An antibody Fv against a CDI immunity protein domain

The surface this antibody covers is made of a loop near the target's N-terminus, an adjoining strand and helical segments, with charged side chains scattered among hydrophobic ones. The target is a CDI immunity protein domain-containing protein from Eubacteriales, possibly a single domain of it.

Target sequence: MARTFRIEEEELLSIAHFPVKALFDMVPDSCFKSTIKYISNNSGFGENYGACVFWNDLDDYDKQNTPFYDGAEFGLHNGDEVIISTKELLYYLNLICKKYCEDHPEDNVEIMKYIDDFKIINKLC

Starting Fv: VH: EVQLQESGPSLVKPSQTLSLTCSVTGDSLTRQSWNWIRKFPGNKLEYMGYIVVDDVDVYNPSLESRISITRDTSKNQYYLQLNSVTTEDTATYFCARLYRGIYFDYWGQGTTLTVSS VL: QAVVTQESALTTSPGETVTLTCRSSTGAVRDNRAPNWVQEKPDHLFTGLIGGTSSRVPGVPARFSGSLIGDKAALTITGAQTEDEAIYFCALTYHSNYVFGGGTKLTVL

A model of the two together, with the target as the first chain:
Amino acid sequence: MARTFRIEEEELLSIAHFPVKALFDMVPDSCFKSTIKYISNNSGFGENYGACVFWNDLDDYDKQNTPFYDGAEFGLHNGDEVIISTKELLYYLNLICKKYCEDHPEDNVEIMKYIDDFKIINKLC
Amino acid sequence: EVQLQESGPSLVKPSQTLSLTCSVTGDSLTRQSWNWIRKFPGNKLEYMGYIVVDDVDVYNPSLESRISITRDTSKNQYYLQLNSVTTEDTATYFCARLYRGIYFDYWGQGTTLTVSS
Amino acid sequence: QAVVTQESALTTSPGETVTLTCRSSTGAVRDNRAPNWVQEKPDHLFTGLIGGTSSRVPGVPARFSGSLIGDKAALTITGAQTEDEAIYFCALTYHSNYVFGGGTKLTVL
């Protein structure tokens, strides 16, 4: 049976992190692996309803006008937004990838490699 | 019933490292957010940071250069380390649970630390 | 850095309704700030009341309610009681951090 949500409300580290849930819940299974691959290299993703943006995704003009932030910004078109730290993002990645791999065990090796790549590029243990 | 209790020294000299323990009973450290908050003389509260089940530790930016929060799930304890303390770190230190990211429901009784030469 | 502002002191009487407010220096307070309210009684006895704007901690009396009023978070005590005399702090979240207000001393006479 297909999952209704990738992140349940009770799994949020803060109620203010709702944009993280909203964006990941909207990623279809067909795009899930590619989305995790982008994130594993600190690259964001965008949909019609919002975007996940790392500081290094910003162009030079936006970097001049945006203080550095650790992690990623999750913003919805309705203006709801949150910046979560790299360690908080790893929590959500582990959560959604574990669920995805339960439903798609053939992808486990590929997904776990992306999680490891994310940890390496961000110097996480 | 969930209970949190702080323990550690009551006096530390400037430039030393403060180490505090929060002992938790009635819940496992694997499910919720576990926080440190301090209250200064003059009744000002400052949020210090938290740790969660995957050893994800997040800190108040003003403290990030000298704070560390860790846990030991086998002892059901989490810890605060604050390096290079000054007299401005004199405060009562509290541990607190943030339940499901919604509310700070359970607080410890607090432990008062004085930083003095 | 964000500043969170509360009334320094309020006085009420048993049975009256009193509202405490919590203002952000960055603009209007909305649900994305996840307003939290905690009560402090003598000798550092902290108990949580409300989080996520309006979600009451289990066991907190129904006379305590949270809301957004205008540009502020609000804690309303409907039918104040003498045991409600305490200091009340609000906290707002900013970028994975929380900022506490200065606290409101509520006197119930």
């Amino acid at each position: 049976m297909a999952r209704t949500f990738r992140i349940e409300e009770e799994e949020l580290l803060s109620i203010a992190h709702f944009p993280v849930k909203a964006l990941f819940d909207m990623v279809p299974d067909s795009c899930f692996k590619s989305t995790i691959k982008y994130i594993s290299n600190n690259s964001g993703f965008g949909e019609n309803y919002g975007a996940c943006v790392f500081w290094n995704d910003l162009d030079d003009y936006d970097k001049q006008n945006t203080p550095f932030y650790d992690g990623a910004e999750f913003g919805l078109h309705n203006g709801d937004e949150v910046i979560i730290s790299t360690k908080e993002l790893l929590y959500y990645l582990n959560l959604i990838c574990k669920k995805y791999c339960e439903d798609h065990p053939e992808d486990n090796v590929e997904i776990m490699k992306y999680i490891d790549d994310f940890k390496i590029i961000n110097k996480l243990c | 019933e969930v209970q949190l209790q702080e323990s550690g020294p009551s006096l530390v000299k400037p430039s030393q490292t403060l180490s505090l323990t929060c002992s938790v009973t009635g819940d496992s450290l694997t499910r919720q957010s576990w926080n440190w908050i301090r209250k200064f003389p003059g009744n000002k509260l400052e949020y210090m940071g938290y740790i969660v089940v995957d050893d994800v530790d997040v800190y108040n930016p003003s403290l990030e250069s000298r704070i560390s929060i860790t846990r030991d799930t086998s002892k059901n304890q989490y810890y605060l380390q604050l390096n290079s303390v000054t007299t401005e770190d004199t405060a009562t230190y509290f541990c607190a649970r943030l339940y499901r990211g919604i509310y700070f429901d359970y607080w410890g009784q607090g432990t008062t630390l004085t930083v003095s030469s | 850095q964000a500043v969170v502002t509360q009334e320094s002191a309020l006085t009420t009487s048993p049975g009256e309704t009193v509202t405490l407010t919590c203002r952000s220096s960055t603009g209007a307070v909305r649900d994305n700030r996840a307003p939290n309210w905690v009560q402090e009684k003598p000798d550092h006895l902290f108990t949580g009341l409300i989080g996520g704007t309006s979600s009451r901690v289990p066991g907190v009396p129904a006379r305590f309610s949270g809301s957004l009023i205008g540009d502020k978070a609000a804690l309303t005590i409907t039918g104040a009681q003498t045991e409600d005399e305490a200091i009340y702090f609000c906290a707002l979240t900013y970028h994975s951090n929380y900022v506490f207000g200065g606290g409101t001393k509520l006197t119930v006479l």

Numbering is sequential along each chain rather than by an antibody scheme. Binder residues are marked VH or VL, and unmarked residues belong to the target. Every structure and outcome here is a model's prediction, and none is a laboratory measurement. Each step is compared with the parent, the best design up to that point.

1. VH S33→K is predicted to be harmful. The serine, in CDR-H1, has no lasting contact with the target, and with lysine the model cannot place the antibody reliably. No lost contact explains this, though a long, charged side chain may be hard to accommodate here.

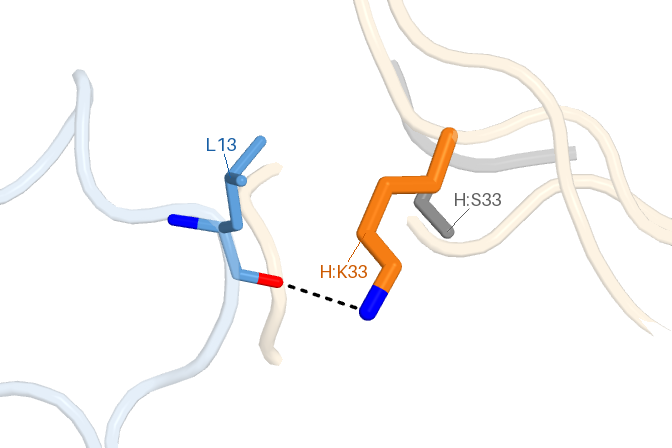
VH S33→K near target L13, with the old side chain in gray, the new one in orange and target residues in blue. Here and below, any dashes link polar atoms that lie close in one sampled model; the description keeps to bonds found in a majority of the models.

2. VL A34→F scores below the parent. This CDR-L1 alanine only grazes I15, and the phenylalanine variant has no dependable binding geometry. A light contact need not mean that there is room for a ring.

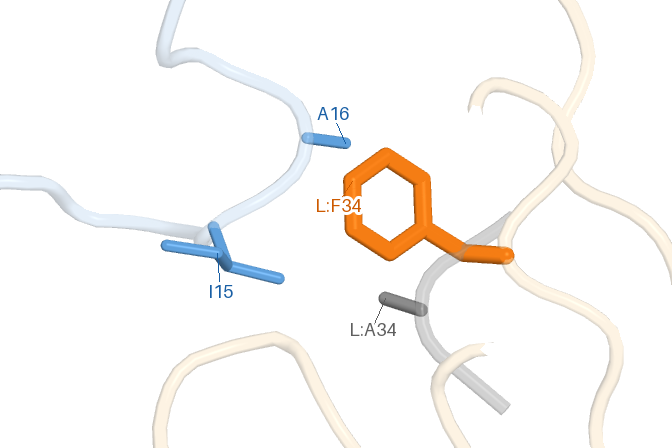
VL A34→F beside target I15 and A16.

3. VH D57→W with VL A34→V is a predicted loss. In the parent, the CDR-H2 aspartate lies against K87 and forms a salt bridge with it, which tryptophan cannot do. Valine adds branched bulk beside I15. The modelled complex becomes uncertain, and either substitution could be responsible.

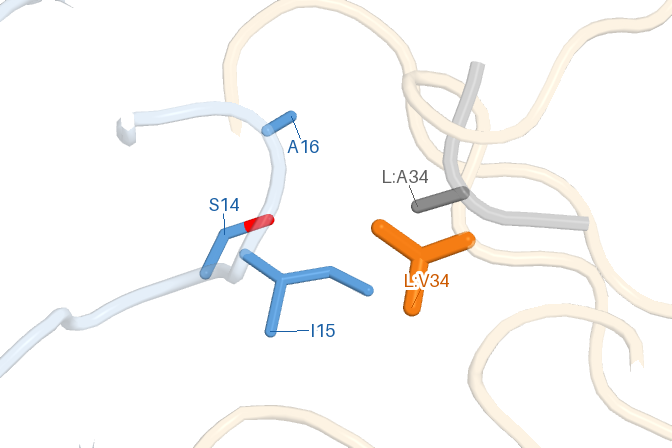
VL A34→V with target S14, I15 and A16.

4. VL T93→Y is predicted to bind more tightly. The CDR-L3 threonine merely brushes A16, whereas tyrosine rests against A16, H17 and V82 and hydrogen-bonds to H17. VL Y98 also gains a hydrogen bond to S14. A ring with a polar tip seems well suited to this partly hydrophobic patch between loop and strand. The variant becomes the parent.

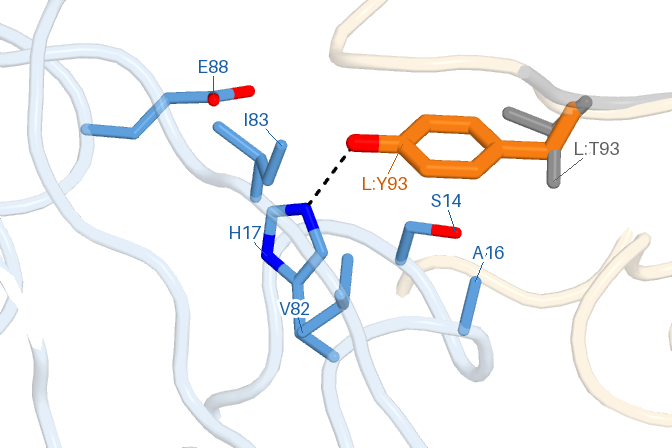
VL T93→Y among target A16, H17 and V82.

5. VH G101→A with VL Y98→F brings a large predicted loss. In the parent, the CDR-H3 glycine makes a backbone-to-backbone hydrogen bond with I15, and the CDR-L3 tyrosine bonds to S14. The substitutions add a methyl group where the main chains meet and remove the tyrosine hydroxyl. The model finds no convincing arrangement, and the two effects cannot be separated.

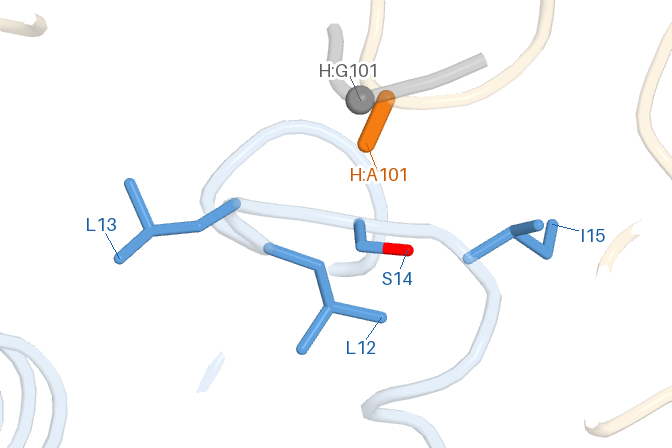
VH G101→A along target L12, L13, S14 and I15.

6. VH D55→E with VL Y98→N is predicted to be helpful. The CDR-H2 aspartate's faint contact with K87 and the tyrosine's bond to S14 both disappear, and neither new residue touches the target consistently. The contacts do not explain the gain, but they show that the bond to S14 is dispensable. Both substitutions are carried forward.

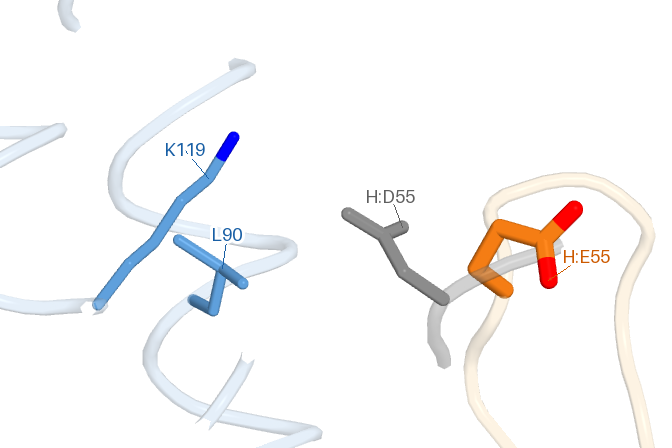
VH D55→E with target L90 and K119.

7. VH G101→R with VL A34→I is much less likely to bind, by the model. The parent's glycine bonds to the I15 backbone, and its alanine skims I15 and A16. With both enlarged, no reliable complex emerges. Crowding against the target loop is a plausible cause, from either side or both.

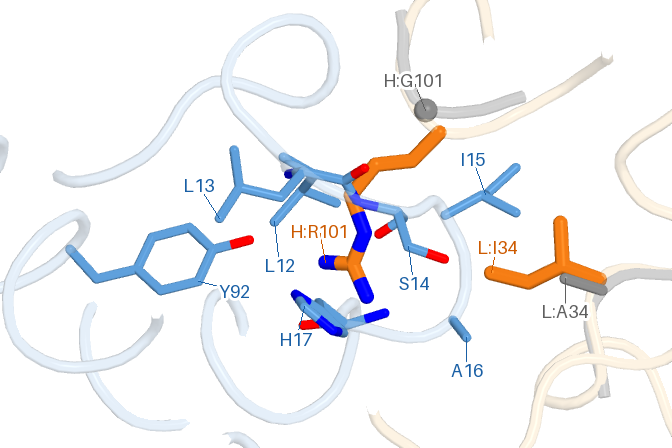
VH G101→R and VL A34→I, laid onto the earlier design's pose, near target L13, S14, I15 and A16.

8. VH Y50→S with VH L98→Y scores below the parent. Serine at this CDR-H2 position loses the tyrosine's hydrogen bond to E88, probably because it is too short. In CDR-H3, the new tyrosine trades a glancing contact with L13 for one with S14. VL N32 gains a bond to the E81 backbone, while VH D57 stops leaning on K87. The lost E88 bond is a reasonable suspect, though it is not tested alone.

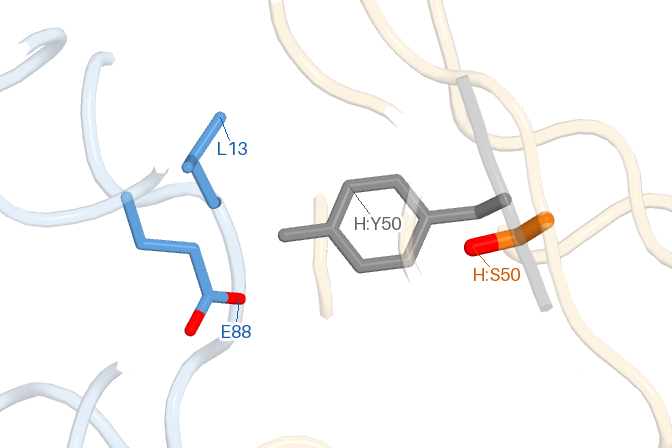
VH Y50→S with target L13 and E88.

9. VH V56→Y with VH R100→F is predicted to bind much more weakly. The CDR-H2 valine nestles against K87, E88 and Y91; tyrosine instead meets L90 and Y91 and hydrogen-bonds to N94. In CDR-H3, phenylalanine keeps the arginine's contact with E10 but lacks its complementary charge. VL N32 bonds to the E81 backbone and VL A34 settles against A16, while VH D57 loses its packing with K87. The new contacts apparently fail to repay the loosened hold around K87 and E88.

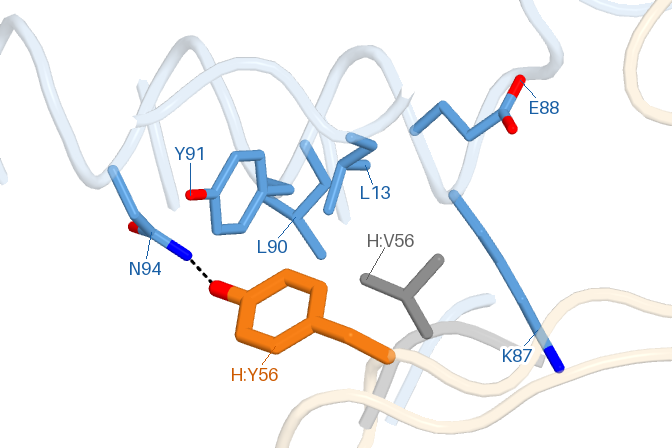
VH V56→Y among target K87, E88, L90, Y91 and N94.

10. VH D57→T with VH G101→L is predicted to be very harmful. Threonine cannot form the aspartate's salt bridge with K87, and leucine puts a bulky group where glycine bonds to the I15 backbone. The antibody's position becomes uncertain, and this step cannot apportion the blame.

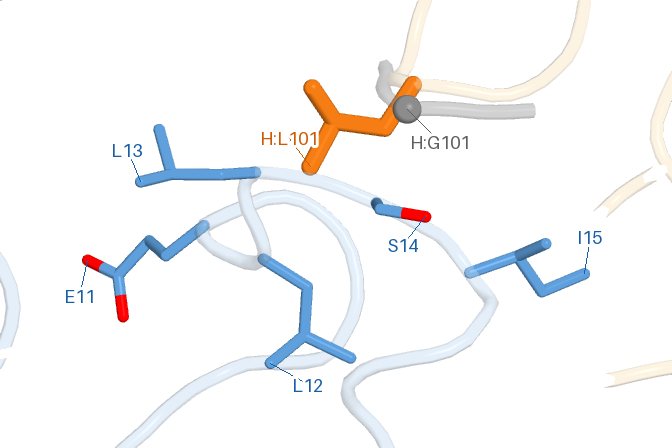
VH G101→L beside target L12, L13, S14 and I15.

11. VH Y50→W with VL Y93→F falls far below the parent in the prediction. The parent's tyrosines hydrogen-bond to E88 and H17, respectively, and VL Y93 also covers A16 and V82. Both replacements are aromatic but lack a hydroxyl, and the model settles on no clear complex. At one site at least, an aromatic ring alone seems insufficient.

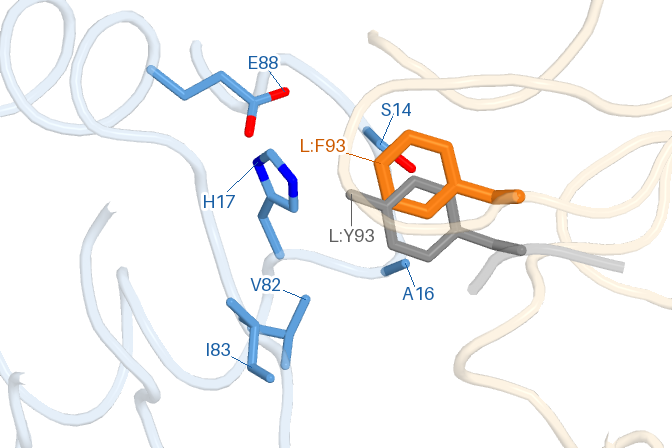
VL Y93→F with target A16, H17 and V82.

12. VH G101→L on its own is a large predicted loss. The parent has a backbone bond to I15 here, while the variant cannot be placed with confidence. Leucine is therefore enough to account for step 10, leaving the effect of VH D57→T unknown. Glycine probably allows a close approach, or a backbone conformation, that leucine makes costly.

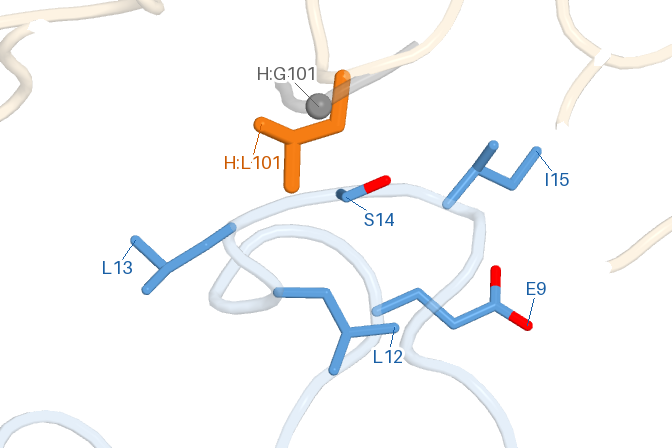
VH G101→L with target E9, L12, L13, S14 and I15.

13. VH L98→Y with VH R100→P is more likely to bind, by the model. Where leucine only skims L13, tyrosine now lies firmly against S14. Proline gives up the arginine's contact with E10, and VH V52 gains one with Y91. Proline may stiffen CDR-H3 in a useful shape, but neither substitution is isolated. The same tyrosine was part of the loss in step 8, so its context matters. Both substitutions enter the parent.

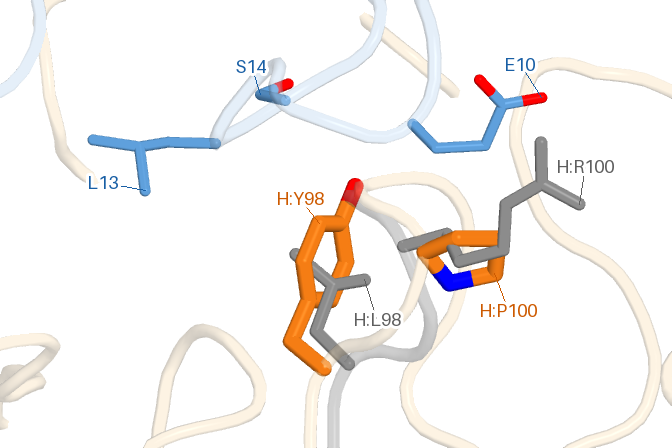
VH R100→P and VH L98→Y near target E10, L13 and S14.

14. VH E55→W with VH G101→M is predicted to bind far more weakly. In the current parent, the glutamate touches L90 and forms a salt bridge with K119. Tryptophan spreads over L90, Y91 and N94 but forfeits that bridge. Methionine keeps the I15 backbone bond and adds contact with E9, L12, S14 and I15. Meanwhile VH V52 slips off Y91, and VH V56 off K87. The larger side chains may gain their contacts at the expense of the surrounding fit.

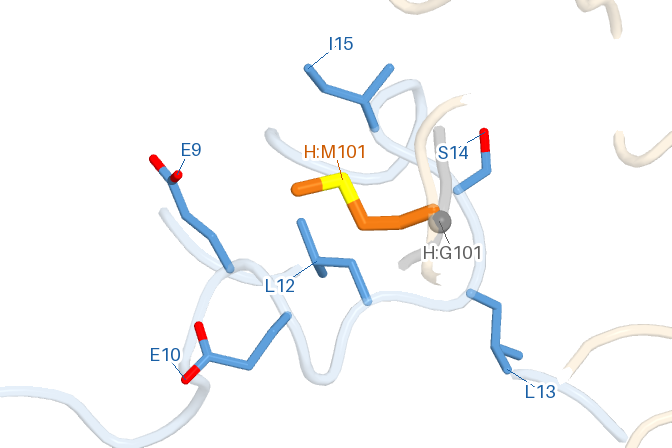
VH G101→M among target E9, L12, S14 and I15.

15. VH G101→S with VL Y93→R is predicted to be harmful. Serine keeps the I15 bond, adds another to the E9 backbone and touches L12 and S14. Arginine retains the bond to H17, meets S14 and forms a salt bridge with E88, but abandons the ring's packing with A16, H17 and V82. VH P100 reaches E10, while VH E55 leaves L90 and VH V58 leaves E88. The added polar bonds may not compensate for the lost packing.

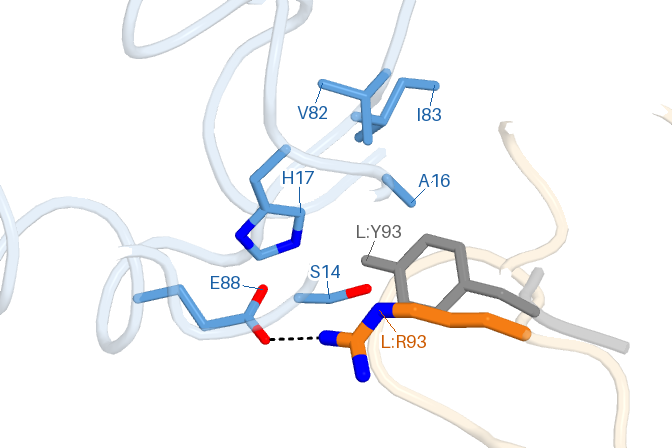
VL Y93→R with target S14, A16, H17, V82 and E88.

16. VH Y50→R scores far below the parent. Tyrosine both rests against E88 and hydrogen-bonds to it, whereas arginine offers only a salt bridge. Since this is the sole substitution, opposite charge is evidently no replacement in the model. Together with the serine and tryptophan variants, it suggests that the site favors tyrosine's particular shape and hydroxyl placement.

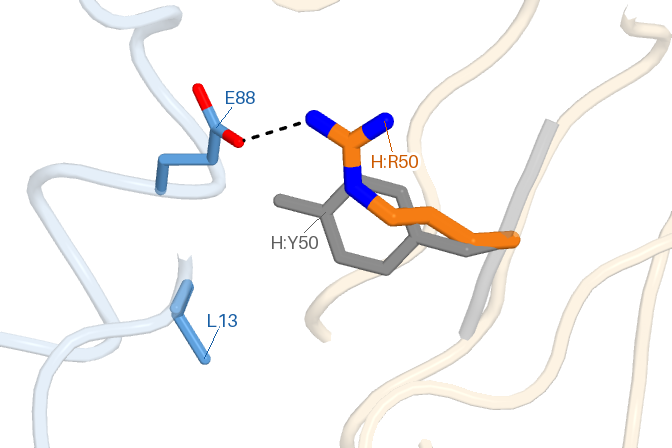
VH Y50→R beside target L13 and E88.

17. VH V56→Y with VH G101→E is much less likely to bind, by the model. The parent's valine sits against K87 and Y91, and its glycine bonds to the I15 backbone. The variant has no well-defined docking. Both positions gain bulk, and glutamate also brings negative charge toward an acidic stretch of the target, so several causes are possible.

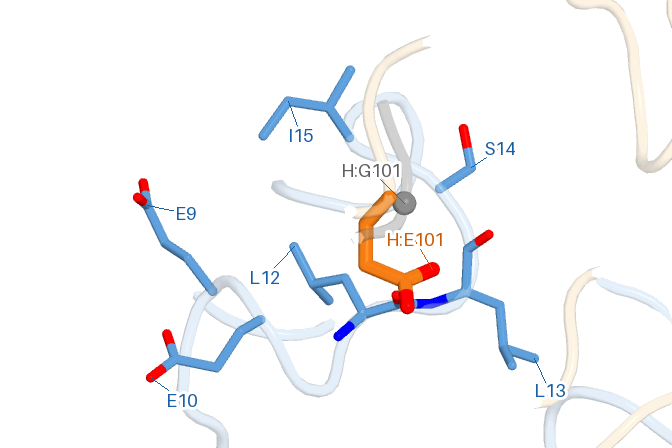
VH G101→E with target E9, E10, L12, L13, S14 and I15.

The best design is the one from step 13, which carries VH D55→E, L98→Y and R100→P, and VL T93→Y and Y98→N. It scores far above the starting Fv, although its predicted interface is only moderately confident.

Final Fv: VH: EVQLQESGPSLVKPSQTLSLTCSVTGDSLTRQSWNWIRKFPGNKLEYMGYIVVDEVDVYNPSLESRISITRDTSKNQYYLQLNSVTTEDTATYFCARYYPGIYFDYWGQGTTLTVSS VL: QAVVTQESALTTSPGETVTLTCRSSTGAVRDNRAPNWVQEKPDHLFTGLIGGTSSRVPGVPARFSGSLIGDKAALTITGAQTEDEAIYFCALYYHSNNVFGGGTKLTVL

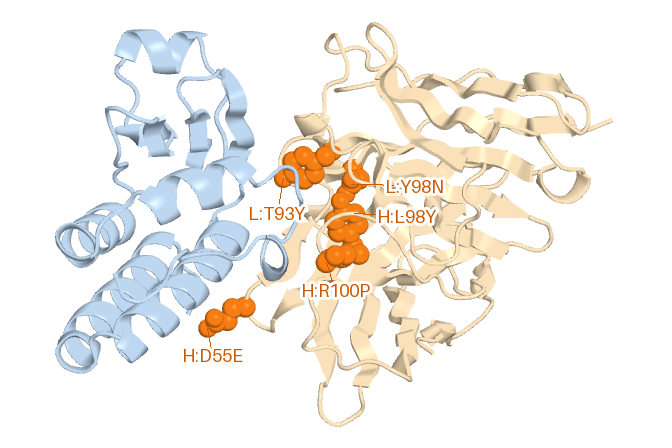
The final complex, with the target in pale blue, the binder in pale orange and side chains that differ from the start as orange spheres.

Along the target's N-terminal loop, the predictions favor a close fit. Glycine at VH 101 pairs with the I15 backbone, and tyrosine at VL 93 covers A16, H17 and V82 while bonding to H17. VH Y98 against S14 and the neighboring VH P100 are favored as a pair. VH Q32, bonded to the backbones of E10 and L12, supports this side but is untested.

Around the helix, the predictions favor tyrosine at VH 50 for E88, a compact valine at VH 56 against K87 and Y91, and acids at VH 55 and 57 for K119 and K87. Evidence for the last three comes only from paired substitutions. The untested VH V52 and V58 and VL H95 and S96 complete the site, at L13, I83, S85, E88 and Y91.

The predictions argue against adding a side chain at VH 101, enlarging VL A34, placing lysine at VH 33, or exchanging a well-seated tyrosine for a salt bridge. On this surface, new contacts are no assurance of a predicted gain when they displace existing ones.